Side-chain swaps in a minibinder against an HTH arsR-type protein

The target was an HTH arsR-type domain-containing protein from unclassified Euryarchaeota.

Target sequence: MAGKASLGSAFRRAVGEPVLPHGDPRPPGVSVLLNERRRRVFLTVLDRPGIHLRELSRSLDVPLQSLSWHVEILKRAGLVHSLRIGKFAALSVPGQAELETLRDLALLDIVKNAAIIKVLKSRARSRSQVSGDLRIYPQALDPSLRVLFTRGLITRDPTRIEFEIGPRMREIVDEFIGSIAEREAALLDLLSRDGLQPAITGRDGMKLEIEVNGTRKRLRIHAQIVPHVIRVLAK

Starting 80-residue binder: MSKKKFSKKVKSNYEEIKRILRSKGASPIAKSIAIAAIARAAGISFDELDDLMDALFDLLDEDDPNSPLRIEFDDDDDDE

The predicted pose of the binder on its target:
């Protein structure tokens, strides 16, 4: 009965359950989102699952030390978890995606990888055409092209000259676009912990306006249910 | 930037919290544990600690030397 352990199982065991330090005041669960800076962090992770801590710091213009403080509180509240991918912590909202999809989304959040995908979205291109379009030497592209190819996010035509968007990318896009209602429900379930009562109070395209009742102050959340990279690819 | 006044409990522990935050050898997790322990022992509420930490991070942002941030404390404990 010995099967291969999935990568998702290995990650969960590696990060373990959160440990509440001795003497640490236990933060309220979902109500930690009342802090405006921390709410921005949560919503950015929701919009960019797999984002690395350093890129999150740069994106929000929040010093890394301040960001780490807020992320730790979000992790203890069960609103964010971290996964080690390579040398870096990648962040996601619990239940947003399976581990292998999170790994692919993390790869797609890397600037060079995103740039490659953007130029390949419109049509297939050779290595040298991608090099010219991005103004990046071909040798500097090779590690990115290899990892994207290995994951099936890009593929080659039969002649091995041109790259194009791969079948794994289409699977991810279709999964997210085809499950929007389920993802809305999952976010509402996440926000309903601690006896709180989230309700959708408005919609603007794929963005939800959610009011969370039961907190000591008004808590409104404007959330993107479909990650940024998927919205770009689905156009 | 909100004009927050911090309690005497915060004033009494401010330099220690600031020193921990500035230390070079401790991880962010270790710092958060130590600061939370100080706040608990001092009776500093989560909301007040939360506001203090945001203010401290703004004060310690070396990329903005013109930051208007100053930490103010409630003078009621000083018999004003």

Every structure and binding outcome described here was computed rather than measured.

The first mutant, R40->K/F46->Y/D47->R/F57->H, is best thought of as a large downgrade to predicted binding. In the starting binder, R40 lay against target G23, F46 against target V32, and F57 against target Q65, S66 and W69, while D47 formed a salt bridge with target R216. The mutant could not be placed reliably on the target. Reversing the charge opposite R216 was a plausible cause, but the swaps could not be judged separately.

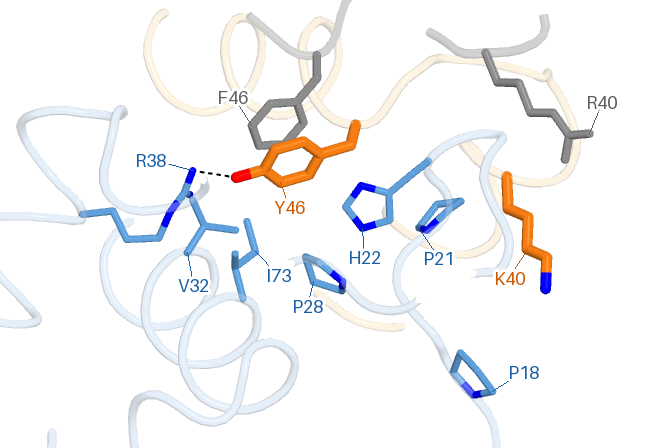
Binder swaps F46->Y and R40->K near target H22, V32, R38 and I73, with old side chains gray, new ones orange and target residues blue. The close-ups each come from a single predicted structure, whose polar contacts are dashed; only those that persist from model to model count as bonds in the text.

For R40->E/F57->L, the predicted binding outlook was negative. The binder shifted, with E40 meeting target P25 in place of G23 and binder P28 reaching target Q65. L57 kept the same partners as the phenylalanine, so the contacts did not clearly explain the decline.

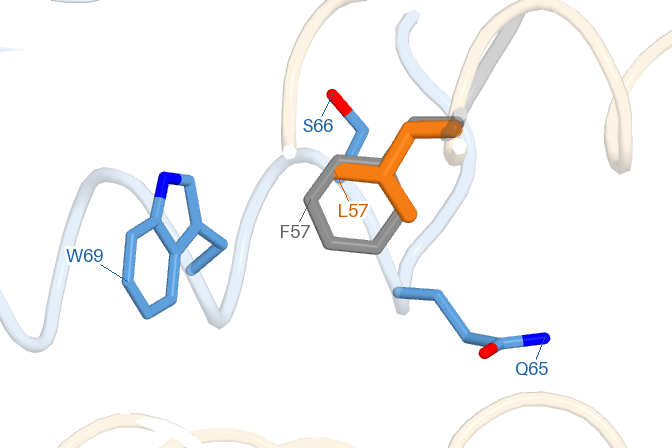
Binder swap F57->L with target Q65, S66 and W69.

Modelling suggested that F57->Q hindered recognition of the target. The glutamine made hydrogen bonds to target R37 and S66 and leaned on P63, but gave up the ring's contacts with Q65 and W69. In the shifted pose, binder D50 gained a hydrogen bond to target W69 and lost its packing against N35. The new polar bonds apparently did not repay the loss of a broad aromatic surface.

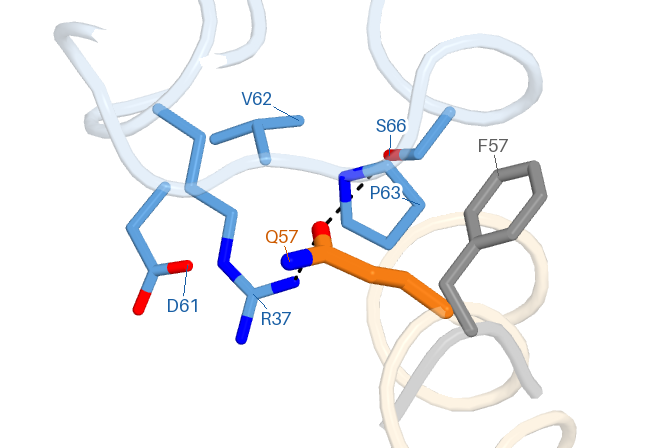
Binder swap F57->Q with target R37, P63 and S66, the old binder overlaid on the new pose.

For the I33->E/F46->Y/M53->V/F57->M mutant, predicted affinity fell relative to the start, still the best design so far. Binder I33 had only grazed target P21, whereas E33 formed a hydrogen bond with H22 and a salt bridge with R76. Binder Y46 traded a nonpolar contact with target V32 for a hydrogen bond to R38, and V53 and M57 kept their predecessors' partners. Losing the F57 ring may again have outweighed added polar contacts, although no swap was isolated.

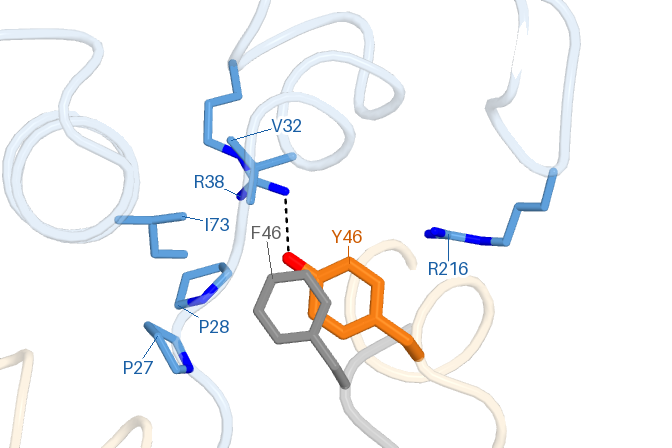
Binder swap F46->Y with target V32, R38 and I73.

The computed effect of S32->W/A36->L/L49->K/D58->F on binding was strongly negative. Binder S32 and L49 had rested against target W69, D58 had paired with target R37, and A36 had no consistent partner. No dependable pose emerged. Added bulk and a charge beside W69, or the missing salt bridge, could each have contributed.

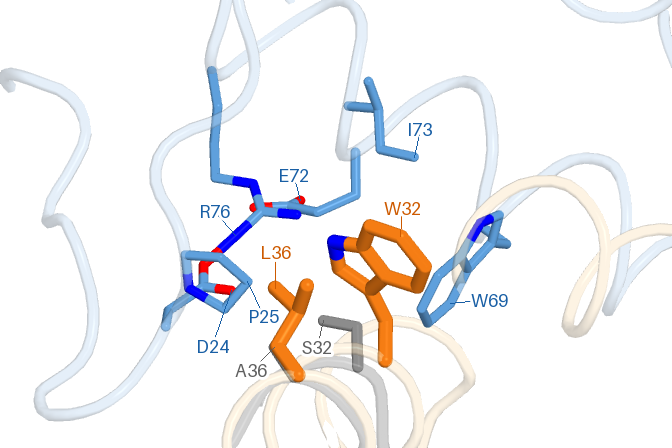
Binder swaps S32->W and A36->L with target P25, W69, E72 and I73, the mutant overlaid on the earlier pose.

I35->M/F46->M/D50->S/D58->S amounted to a steep downgrade in modelled binding. Binder I35 had touched target W69 and F46 had touched V32, while D50 and D58 had formed salt bridges with target R38 and R37, respectively. The mutant's position was uncertain. Short, neutral serines cannot replace such charge pairs, which may account for part of the drop.

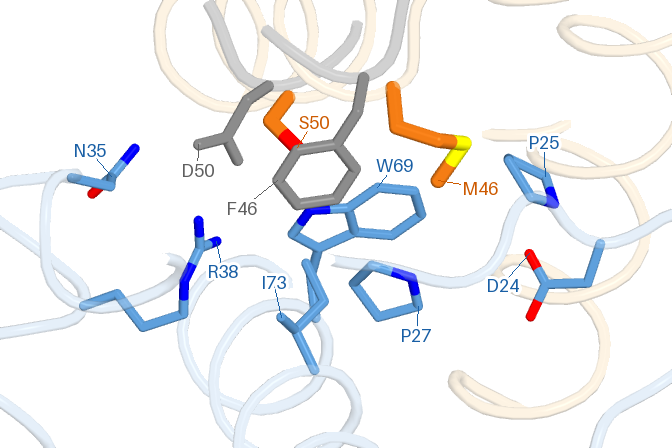
Binder swaps D50->S and F46->M with target N35, R38 and W69, the mutant superimposed on the earlier pose.

The computed binding outlook for S32->Q/M53->V was positive, and this mutant became the best design so far. Like the serine, binder Q32 touched target W69, but its longer side chain also hydrogen-bonded to that residue's backbone and reached I73. V53 kept the methionine's contact with W69. As the pose adjusted, binder L21 and K31 also closed on the tryptophan, while D50 lost its hydrogen bond to target N35. Better enclosure of W69 seemed a likely reason, with the credit belonging to the pair of swaps.

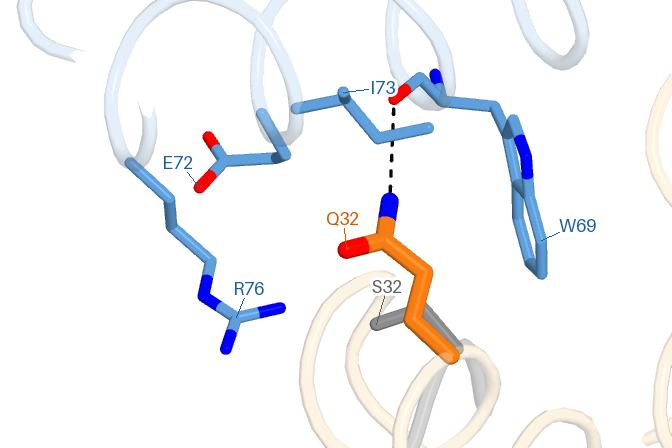
Binder swap S32->Q with target W69, E72, I73 and R76, the old binder overlaid on the new pose.

The model suggested that I20->L/L21->Y/A41->I/D54->N severely hindered recognition. Binder I20 had contacted target F11, L21 had contacted W69, and A41 had brushed L7. Binder D54 had hydrogen-bonded to target N35 and H70 while lying against R37. The mutant found no convincing placement, perhaps because tyrosine crowded W69 or because a neutral amide suited the surroundings of R37 less than a carboxylate.

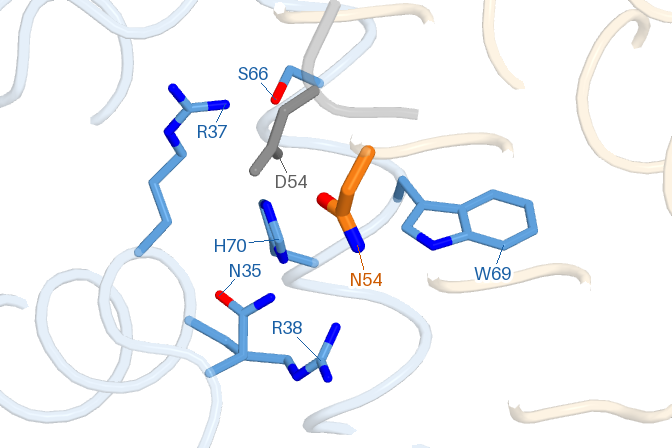
Binder swap D54->N with target N35, R37, R38 and H70.

For the I35->V mutant, expected affinity rose relative to the best design so far, and the swap was carried forward. Valine, one carbon smaller, still sat against target W69. The binder moved, bringing its F46 onto target R26 and taking its K31 off W69. The trim may have let helix 2 settle more comfortably around the tryptophan.

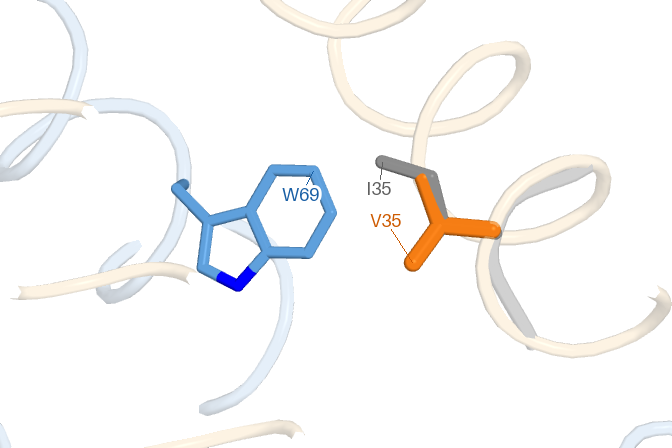
Binder swap I35->V with target W69, the old binder superimposed on the new pose.

The predicted effect of P28->Y/A36->Y/D50->N/F57->L on binding was sharply negative. The tyrosines turned marginal contacts into fuller ones, Y28 with target Q65, S68, W69 and E72, and Y36 with target P25. L57 kept the phenylalanine's partners. However, binder D50's salt bridges to target R26 and R38 gave way to a hydrogen bond from N50 to R38, and binder D54 no longer rested on target R37. Lost charge pairing and the missing F57 ring may have mattered more than the added surface.

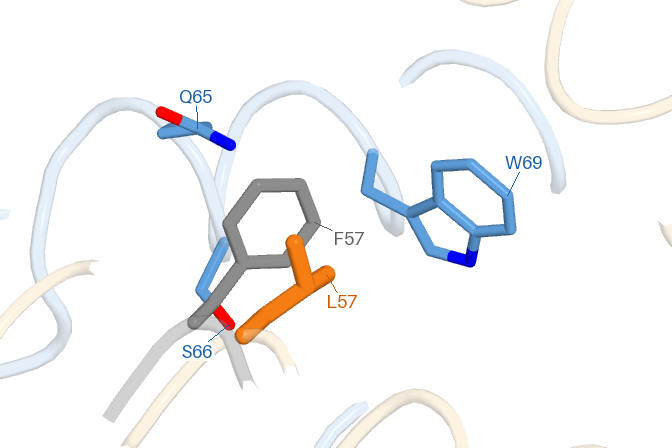
Binder swap F57->L beside target Q65, S66 and W69.

P28->A could be regarded as neutral for predicted binding, and it was not kept. The binder's proline had only skimmed target S68, W69 and E72, and alanine stayed in similarly faint contact with W69 and E72. The pose shifted and binder F46 left target R26, suggesting that this contact was dispensable.

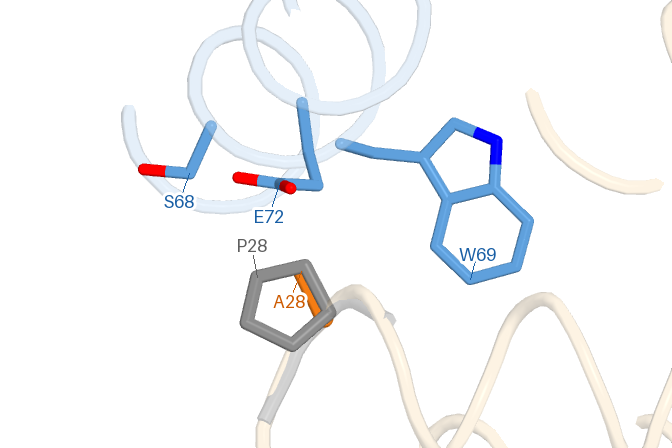
Binder swap P28->A with target S68, W69 and E72, the old binder overlaid on the new pose.

For R19->S/P28->A/I29->A/D61->F, the modelled binding outlook was positive, making it the best design so far. Binder position 19 had no lasting target contact before or after. A28 settled against target S68, and A29 kept the isoleucine's contact with target E72. Binder D61 had touched target P63, whereas F61 covered both P63 and Q65. An aromatic ring suits a proline's nonpolar face better than a carboxylate does, so F61 was a plausible contributor. Only P28->A had been tried alone, however, and it had made no clear difference.

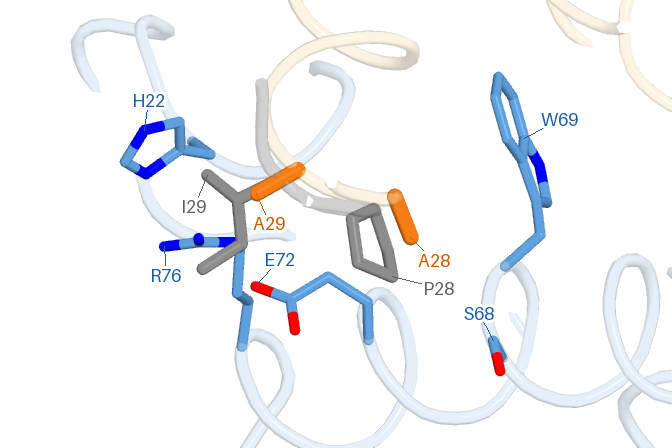
Binder swaps I29->A and P28->A with target S68, W69 and E72.

Modelling suggested that Q32->Y/F57->L left recognition about the same, so neither swap was kept. Binder Y32 gave up the hydrogen bond to the target W69 backbone but spread across P27, W69, E72, I73 and R76. L57 held target S66 and W69 but lost Q65. In the new pose, binder F46 reached target P28, V32 and I73, while the salt bridges from binder R40 to target D24 and binder D47 to target K217 broke. Gains and losses appeared to cancel.

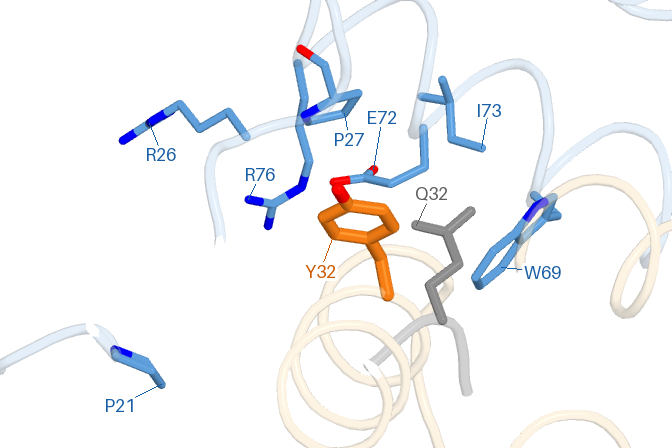
Binder swap Q32->Y with target P27, W69, E72, I73 and R76.

For F57->L alone, predicted affinity fell below that of the best design so far. Leucine again missed target Q65, and the same R40 and D47 salt bridges broke. Binder D54 also slipped off target R37, although D50 regained its hydrogen bond to target N35. Leucine had reached Q65 in earlier mutants that also fared poorly, so the ring's size and flatness probably mattered more than that particular contact. The result also implied that Q32->Y had offset a real cost in the preceding mutant.

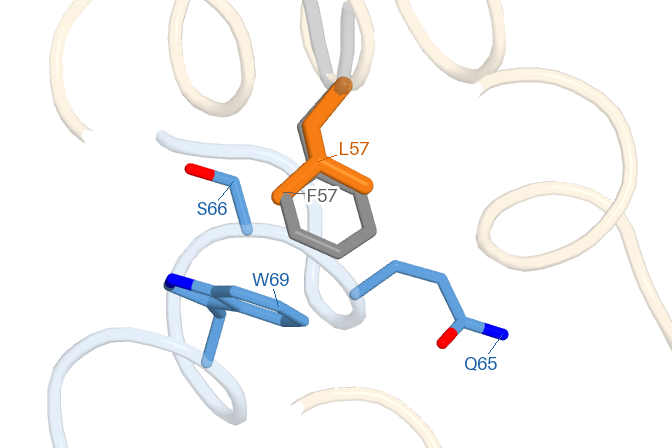
Binder swap F57->L with target Q65, S66 and W69, the old binder superimposed on the new pose.

The computed effect of I33->T/D47->Y on binding was neutral, and the best design so far stood. Binder I33 had lacked a regular partner, whereas T33 hydrogen-bonded to target R76, as did the backbone of binder A29. Y47 lay against target R216, replacing the aspartate's salt bridges to R216 and K217, and binder R40 parted from target D24. The new hydrogen bonds and packing seemed to balance the lost charge pairs.

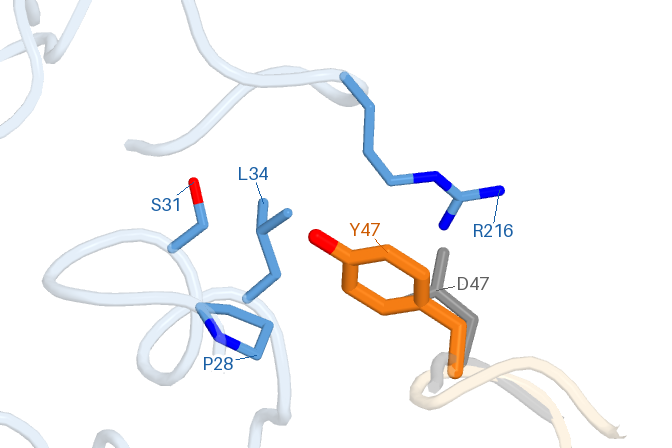
Binder swap D47->Y with target P28, S31, L34 and R216, the old binder overlaid on the new pose.

The best design overall carried R19->S/P28->A/I29->A/S32->Q/I35->V/M53->V/D61->F. It was predicted to bind far better than the start, with a confidently modelled interface.

Final sequence: MSKKKFSKKVKSNYEEIKSILRSKGASAAAKQIAVAAIARAAGISFDELDDLVDALFDLLFEDDPNSPLRIEFDDDDDDE

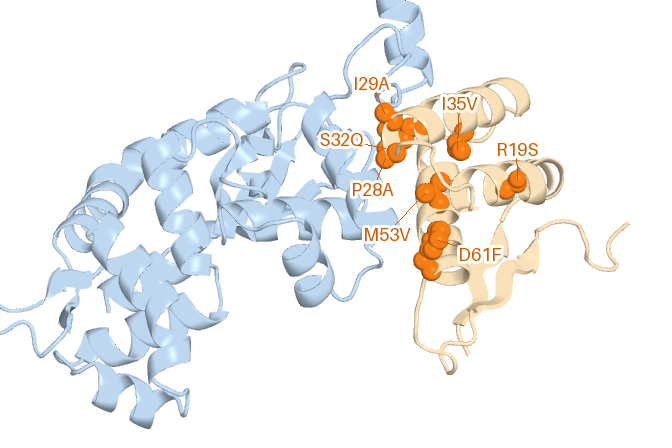
The whole final complex, with the target pale blue, the binder pale orange and side chains that differ from the start shown as orange spheres.

Overall, the predictions favored a binder that enclosed target W69 with modest nonpolar side chains (L21, V35 and V53) and an aromatic F57. Position 32 suited a glutamine able to bond to the W69 backbone, with tyrosine a possible alternative. Nearby, alanines at binder positions 28 and 29 against target S68 and E72, and F61 over target P63 and Q65, were favored as part of a group.

The predictions also favored acidic residues along binder helix 3, with D50 facing target R38, D54 bonding to target N35 and H70, and D58 pairing with target R37. Every mutant that removed one of these fared much worse, though always alongside other swaps. The salt bridges from binder R40 and D47 looked replaceable when other contacts compensated. The changes to avoid, by these predictions, were replacing F57 with a nonaromatic side chain and, less certainly, neutralizing positions 50, 54 or 58 or adding several bulky residues around target W69 at once.